Side-chain replacements in a nanobody against a Bacillota recombinase family protein

Target, a recombinase family protein or one domain of it: MRKYGYGRVSEKDQNEDRQLTTLREQGIPEEYTFFDEDSGKNFDRPEYQLLKRVMHEGDILFVKSINRFGRNKQDILKEWRWLIYAKIHVVVIDIPILDTRKYEEVIGQLIMDVVLQILKLACRRGT

Starting nanobody, 124 residues: QVQLQESGGGLVQAGDSLRLSCAASGRTSSIYSMGWFRQAPGKEREFVAGIKIILDLTHYADFVKGRFTISRDNVKNTVYLQMNSLKPEDTAVYYCAAKTSSRGLTRLSSYAYWGQGTQVTVSS

Predicted starting complex, target first:
């Protein structure tokens, strides 16, 4: 069982250090963290693809927030489901209920669907 | 604080093989990744291959998959680029680069240390 971190840096945000600090606080060495540079519109990024090659069943993927999986609901749900089906645990640091170590696969899928609907509403108001 | 020295370039015929070497010296314990880039005259420097050292994880540009192999020997701090089935389009100065961060292997600006380059010329 190994802990991995994933993040993305956009030109507008440029906040990789904050993500690294958050991941390091979870006990994840920097050599097990992967960062793509992008707007978050898709997951064909080379670093995420490399990460998927090294993770195995029982490993744990940490991200700071769910928008690191994509900028739209459909892409986020696609990657979430892939990870759950691959039996890779996912922890979203900013949303502790999104920790798949706590749930069976079906329950984890349902919780993510609900959280994404809540965040869609919050994004429209808070943005 | 890190110095990189490439070697192994030269003039070869199309279809030939070459092996480039890159030796790192100085404060090499801080190196997370090493990579090879190339630059043909009048063109931008482009990613060829890279390796994340601790995970021994390799990645290749689409144009060189299947022909080139990046590797690292057990001596540490030296990486190689085995170039097979060379084409005239591969003619370029090849640069070794090293980075001290977990950022992506293909991002040229993330590499802090660069070698001086070694010329590879492939004649038809």
């Amino acid at each position: 069982m190994r802990k991995y971190g994933y993040g993305r840096v956009s030109e507008k945000d440029q906040n990789e250090d904050r993500q690294l600090t958050t991941l390091r606080e979870q006990g994840i060495p920097e050599e097990y963290t992967f960062f793509d540079e992008d707007s978050g519109k898709n997951f064909d990024r080379p670093e995420y693809q490399l990460l998927k090659r090294v993770m195995h069943e029982g490993d744990i993927l940490f991200v700071k927030s769910i928008n690191r999986f994509g900028r739209n609901k459909q892409d986020i749900l696609k990657e979430w489901r892939w990870l759950i089906y691959a039996k890779i645990h996912v922890v979203v640091i900013d949303i502790p209920i999104l920790d798949t170590r706590k749930y069976e696969e079906v329950i984890g899928q349902l919780i993510m669907d609900v959280v994404l609907q809540i965040l869609k509403l919050a994004c429209r108001r808070g943005t | 604080q890190v110095q990189l020295q490439e070697s192994g370039g030269g003039l070869v015929q199309a279809g030939d093989s070459l092996r480039l070497s890159c030796a790192a010296s100085g404060r090499t314990s801080s190196i997370y990744s090493m990579g090879w880039f190339r630059q043909a005259p009048g063109k931008e420097r482009e990613f060829v291959a890279g390796i994340k050292i601790i995970l021994d994880l390799t990645h290749y540009a689409d144009f060189v998959k299947g022909r080139f192999t990046i590797s690292r020997d057990n001596v540490k701090n030296t990486v190689y680029l085995q170039m097979n089935s060379l084409k005239p389009e591969d003619t370029a100065v090849y640069y070794c680069a090293a980075k001290t961060s977990s950022r992506g292997l293909t991002r040229l600006s993330s590499y802090a240390y660069w070698g001086q380059g070694t010329q590879v010329t492939v004649s038809s």

The site combined acidic target residues, including Glu16, Glu30, Glu31, Glu37 and Glu47, with a hydrophobic patch formed by strand residue Phe34 and helix residues Leu50 and Val54. The nanobody's CDR2 loop covered the patch, while CDR1 and CDR3 mainly met glutamates. Residues are numbered sequentially along each chain, without an antibody numbering scheme.

All structures and outcomes here were computed, and none was tested experimentally. Each variant was compared with the parent sequence, the best design up to that point.

The first variant changed Tyr32 to Leu in CDR1 and Ser102 to Ala in CDR3. Both old residues hydrogen-bonded to target Glu30, and the tyrosine also lay against Glu31. Predicted affinity was higher, and this became the parent sequence. Leu32 touched both glutamates, while Ala102 met target Glu30, Thr33 and Phe35. Better packing may have outweighed the lost hydrogen bonds.

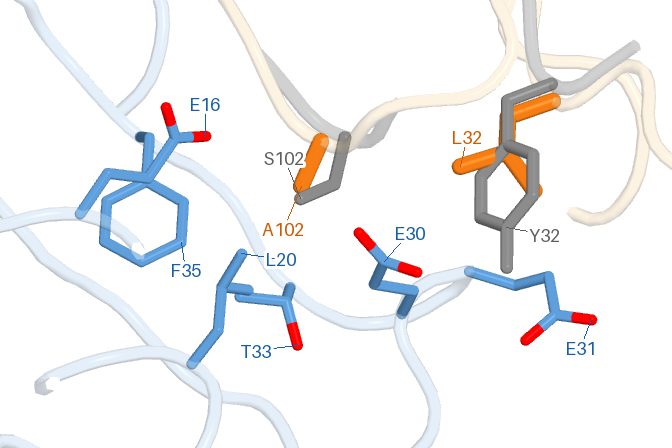
Tyr32 to Leu and Ser102 to Ala near target Glu30, Glu31, Thr33 and Phe35, with old side chains gray, new ones orange and target residues blue. Each close-up shows one of several predicted models, with close polar atoms joined by dashes; the text follows the consensus of the predictions, so the two can differ.

Next came Leu55 to Arg in CDR2 and Arg107 to Thr in CDR3. The leucine had rested on target Tyr4, Tyr32 and Phe34, and the arginine formed a salt bridge with Glu37. Predicted affinity fell sharply. Arg55 touched target Val54 but approached the like-charged Arg2, and Thr107 hardly reached Glu37. Repulsion, lost aromatic contacts and the missing salt bridge could all have contributed.

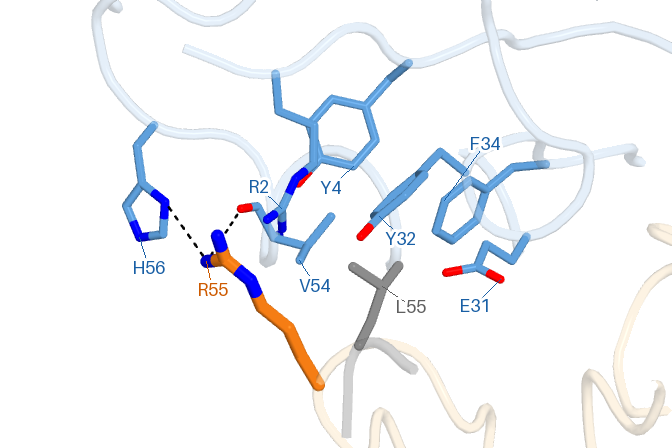
Leu55 to Arg beside target Arg2, Tyr4, Tyr32 and Phe34.

Ala102 to Glu was paired with Gly104 to Glu. The alanine sat against target Glu30, Thr33 and Phe35, while the glycine grazed Phe35 and Glu47. The pair was predicted to be strongly deleterious. No reliable binding pose emerged, plausibly because two larger, negative side chains faced an already acidic surface.

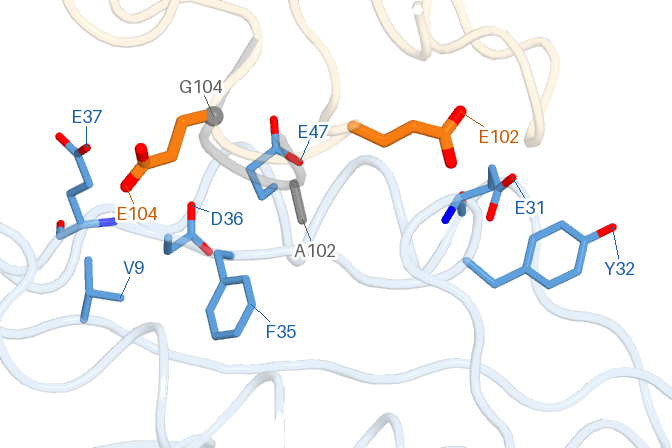
Ala102 to Glu and Gly104 to Glu, laid onto the parent's pose near target Phe35, Glu37 and Glu47.

Another variant combined Ile53 to Leu in CDR2 with Leu105 to Ser in CDR3. Ile53 had no consistent target contact, and Leu105 bonded to target Glu47 through its backbone. Predicted affinity was essentially unchanged, so the parent stayed. Leu53 remained out of contact and Ser105 hydrogen-bonded to Glu47, suggesting that the leucine side chain at 105 was dispensable.

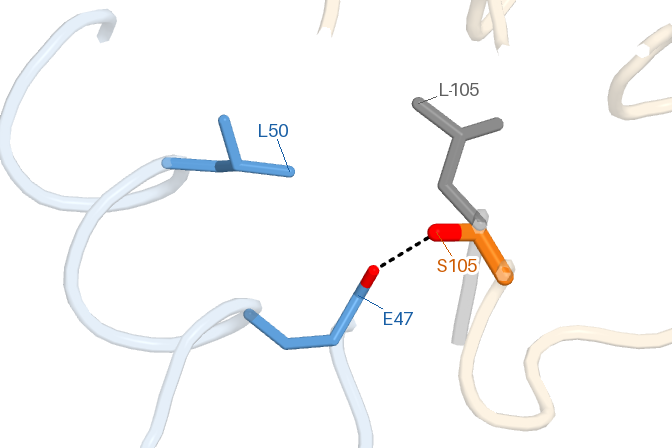
Leu105 to Ser near target Glu47 and Leu50.

Thr58 to Asn in CDR2 accompanied Ala102 to Phe. The threonine's backbone bonded to target Arg53, and the alanine lay by Glu30, Thr33 and Phe35. These replacements were predicted to impair binding. Asn58 kept the bond and Phe102 reached target Leu20, but the nanobody's Leu32 lost both glutamate contacts. The bulky ring may have displaced CDR1.

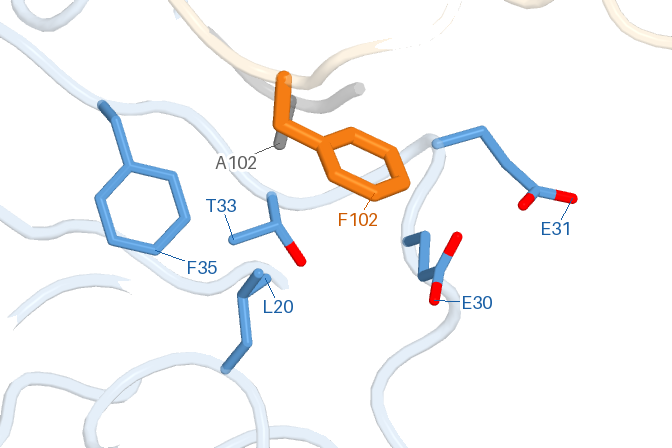
Ala102 to Phe among target Leu20, Glu30, Thr33 and Phe35.

Ile54 to Ala, at a CDR2 residue touching target Glu31 and Tyr32, was tried with Ala102 to Ser, beside Glu30, Thr33 and Phe35. Predicted affinity increased, and both replacements entered the parent sequence. Ala54 still touched Glu31, Ser102 formed a backbone-to-backbone hydrogen bond with target Phe35, and the nanobody's Arg107 gained a salt bridge to target Glu11. Trimming position 54 may have let the loops settle differently.

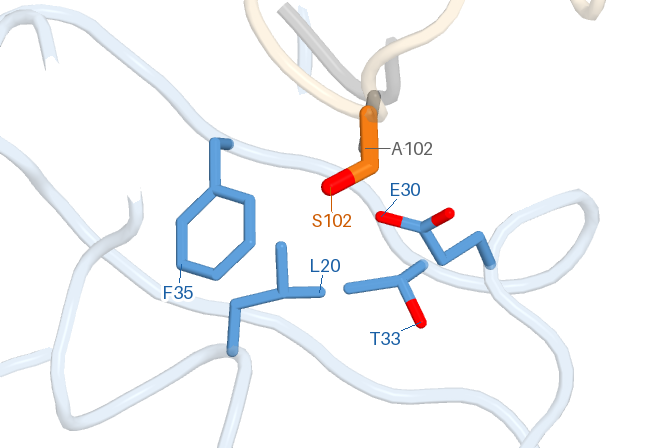
Ala102 to Ser near target Glu30, Thr33 and Phe35.

Leu32 to Tyr was then combined with Arg103 to Tyr in CDR3. The leucine contacted target Glu30 and Glu31, whereas the arginine only brushed Glu16, Phe35 and Glu37. Predicted affinity was lower. The nanobody's Tyr32 bonded to Glu30 but left Glu31, Tyr103 rested on Phe35, and Arg107 lost its bridge to target Glu11. Either tyrosine could have been responsible.

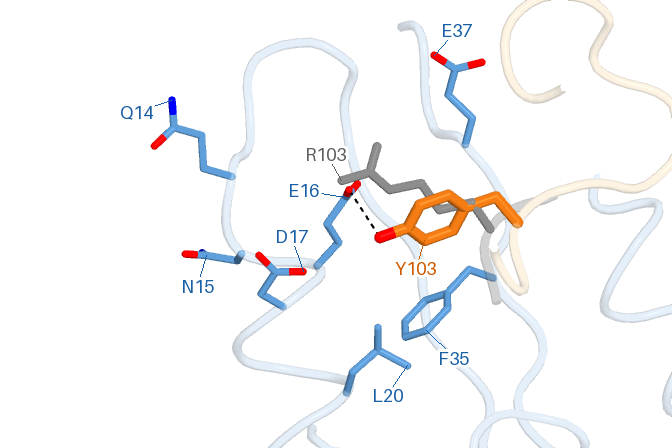
Arg103 to Tyr near target Glu16, Asp17, Leu20 and Phe35.

Within CDR2, Leu57 to Gln came with Thr58 to Asp. Leu57 covered target Phe34, Leu50 and Val54, and Thr58 now only skimmed Arg53. The combination was predicted to be deleterious. Asp58 made a salt bridge and a backbone bond with Arg53, while Gln57 bonded to the Leu50 backbone but left Phe34. The new polar contacts probably could not repay the loss of leucine from a hydrophobic patch.

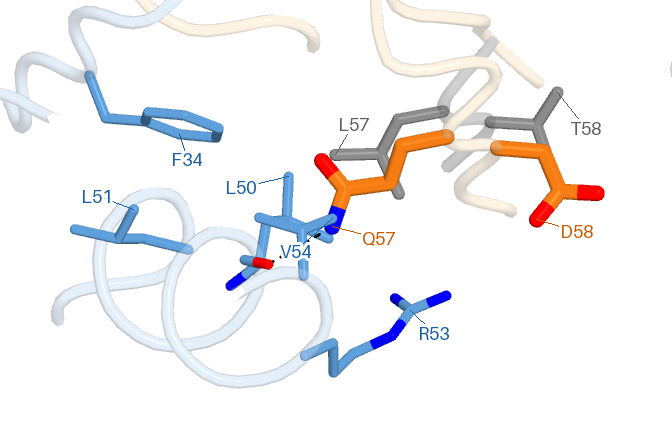
Leu57 to Gln and Thr58 to Asp by target Phe34, Leu50, Arg53 and Val54.

Leu32 to Asn and Leu105 to Arg replaced one leucine lying against target Glu30 and Glu31 and another whose backbone bonded to Glu47. Predicted affinity was far lower. Arg105 formed a salt bridge with Glu47, but Asn32 scarcely met its glutamates and Ser102 lost its packing against target Phe35. One complementary charge apparently could not offset looser packing.

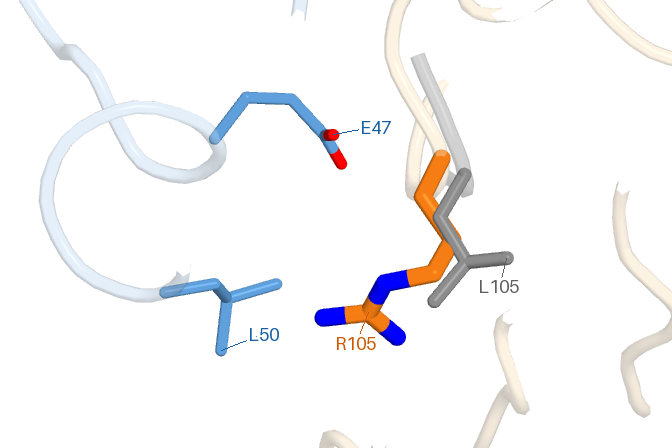
Leu105 to Arg near target Glu47 and Leu50.

The same leucines, with the same contacts, were changed again, Leu32 to Val and Leu105 to Phe. A large decrease in predicted affinity followed. Phe105 kept the backbone bond and touched target Leu50, but Val32 made no lasting contact and Arg107 lost its bridge to target Glu11. Valine was probably too short, and the ring may have shifted CDR3.

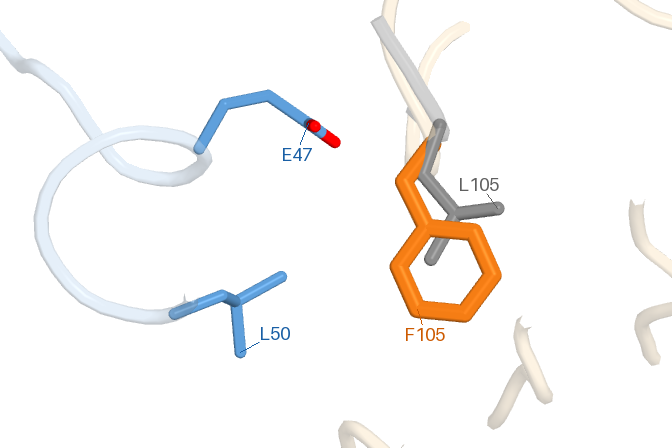
Leu105 to Phe near target Glu47 and Leu50.

Leu55 to Val and Leu57 to Trp altered the residues covering target Tyr32, Phe34, Leu50 and Val54. They were predicted to impair binding severely, and the complex could not be modelled with confidence. Both new side chains were hydrophobic, so shape probably mattered here too.

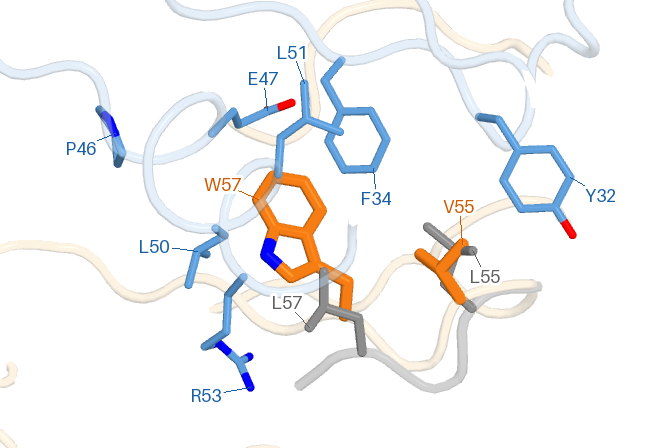
Leu55 to Val and Leu57 to Trp near target Tyr32, Phe34 and Leu50.

In CDR3, Ser101 to Arg was joined by Leu105 to Ile. The serine made only glancing contact with target Glu30, and the leucine's backbone bonded to Glu47. Predicted affinity decreased. Arg101 formed salt bridges with target Asp17 and Glu30, and Ile105 retained the bond, so the contacts did not explain the decline.

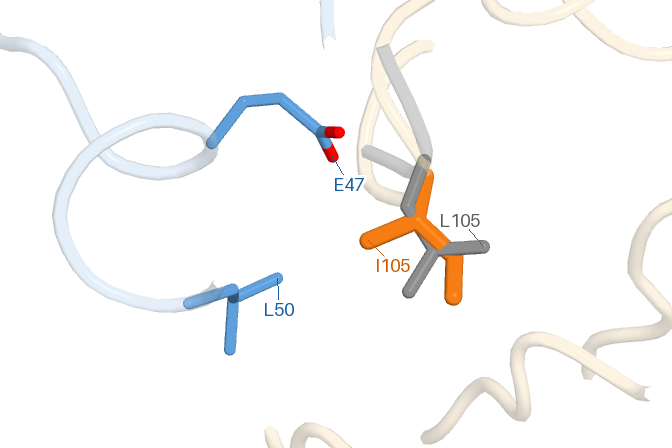
Leu105 to Ile near target Glu47 and Leu50.

Ile53 to Leu, still away from the target, was retried with Ser102 to Ala, where serine met target Thr33 and Phe35. The pair was predicted to be neutral and was not kept. Ala102 preserved those contacts, including the backbone bond, although Arg107 lost its bridge to target Glu11. The serine hydroxyl thus seemed optional, hinting that the earlier gains owed more to Leu32 and Ala54.

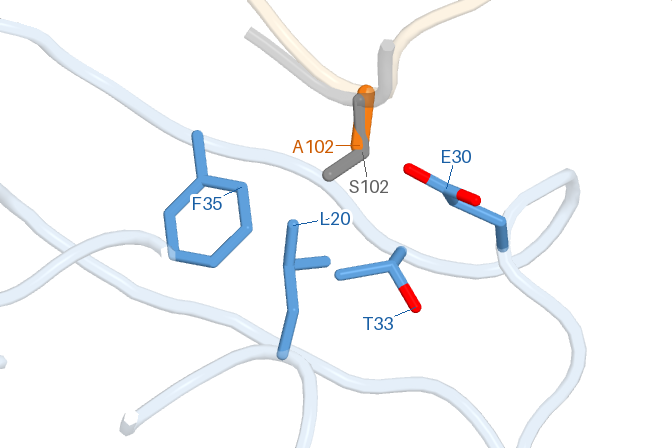
Ser102 to Ala near target Glu30, Thr33 and Phe35.

Arg103 to Lys and Leu105 to Trp changed a residue loosely touching target Glu16, Phe35 and Glu37 and one bonded to Glu47. This variant had lower predicted affinity. Lys103 lay against Glu16, but Trp105 lost the backbone bond and Ser102 no longer packed against Phe35. Tryptophan may have been too bulky for the loop.

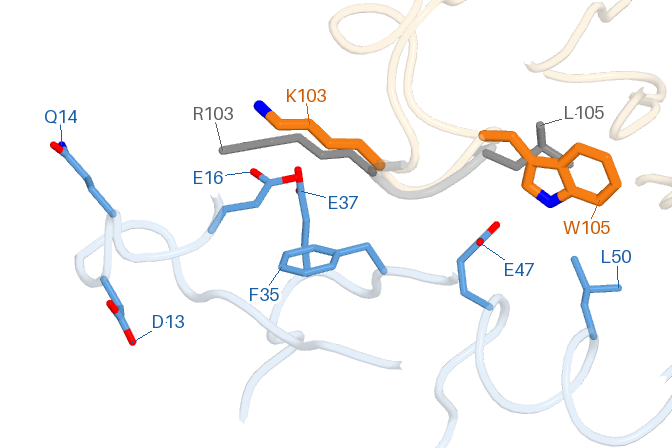
Arg103 to Lys and Leu105 to Trp near target Glu16, Phe35 and Glu47.

Leu55 to Gly was tested with Ser101 to Arg. The leucine rested on target Tyr32 and Phe34, and the serine grazed Glu30. Predicted affinity dropped steeply, and no dependable pose was found. Since Arg101 had allowed a pose before, stripping the side chain from position 55 was the likelier cause.

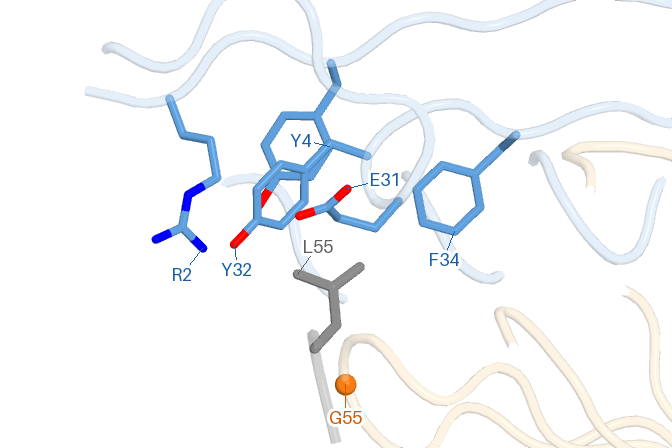
Leu55 to Gly near target Tyr4, Tyr32 and Phe34.

Leu32 to Phe, beside target Glu30 and Glu31, was combined with His59 to Phe, a CDR2 position touching target Leu50. The replacements were predicted to be highly deleterious. Phe32 kept both contacts and Phe59 added target Pro46, but Ser102 lost its packing on target Thr33 and Phe35. The rings may have nudged CDR3 away, although that only partly explained so large a loss.

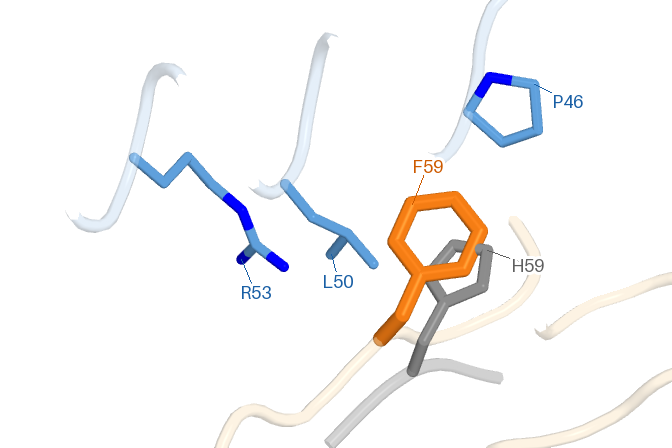
His59 to Phe near target Pro46, Leu50 and Arg53.

Arg103 to Tyr returned alongside Leu105 to Gly. The arginine had only marginal contact with target Glu16, Phe35 and Glu37, and the leucine's backbone bonded to Glu47. The pair was predicted to improve binding and was carried forward. Tyr103 now nestled among target Val9, Glu16, Asp17, Leu20 and Phe35 and hydrogen-bonded to the Glu16 backbone. Gly105 made little contact, while Ser102 gained hydrogen bonds to target Glu30 and Thr33. Glycine's flexibility may have let the ring settle, though the earlier Tyr103 variant also differed at position 32.

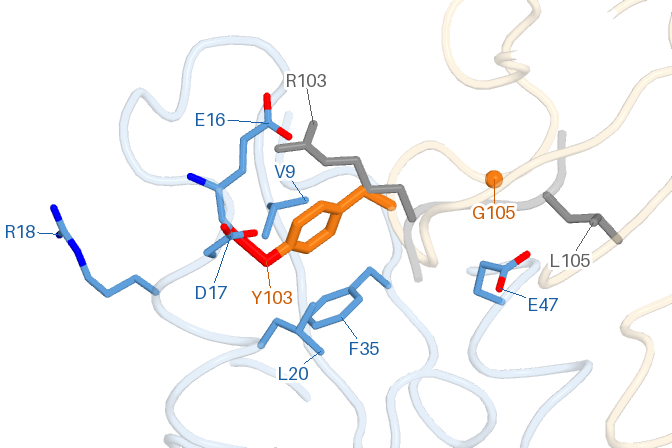
Arg103 to Tyr and Leu105 to Gly near target Val9, Glu16, Asp17, Leu20, Phe35 and Glu47.

That variant was the best overall, with a confidently modelled interface and much higher predicted affinity than the start. Its net replacements were Tyr32 to Leu, Ile54 to Ala, Arg103 to Tyr and Leu105 to Gly.

Final nanobody: QVQLQESGGGLVQAGDSLRLSCAASGRTSSILSMGWFRQAPGKEREFVAGIKIALDLTHYADFVKGRFTISRDNVKNTVYLQMNSLKPEDTAVYYCAAKTSSYGGTRLSSYAYWGQGTQVTVSS

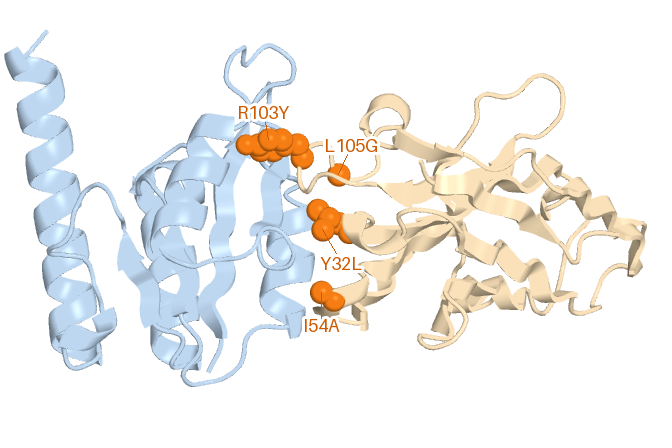
The final complex, with the target pale blue, the nanobody pale orange and side chains differing from the start as orange spheres.

Although every replacement was tested in a pair, the predictions favored a consistent pattern. In CDR2, Leu55 and Leu57 covered the hydrophobic surface around target Phe34, supported by His59 on target Leu50 and a small Ala54 by target Glu31. In CDR1, leucine suited position 32, against target Glu30 and Glu31. In CDR3, the predictions favored serine or alanine at 102 and, together with glycine at 105, a tyrosine at 103 reaching target Leu20 and Phe35. The nanobody's Lys52 supplied a salt bridge to target Glu47, and Arg107 bridged to target Glu11 and Glu37.

The predictions disfavored variants that replaced the leucines at 32, 55 or 57, added bulk at 102 or 105, or put acids into CDR3. Despite the site's many glutamates, newly introduced arginines never accompanied a gain, and well-fitting side chains appeared to matter more than extra salt bridges.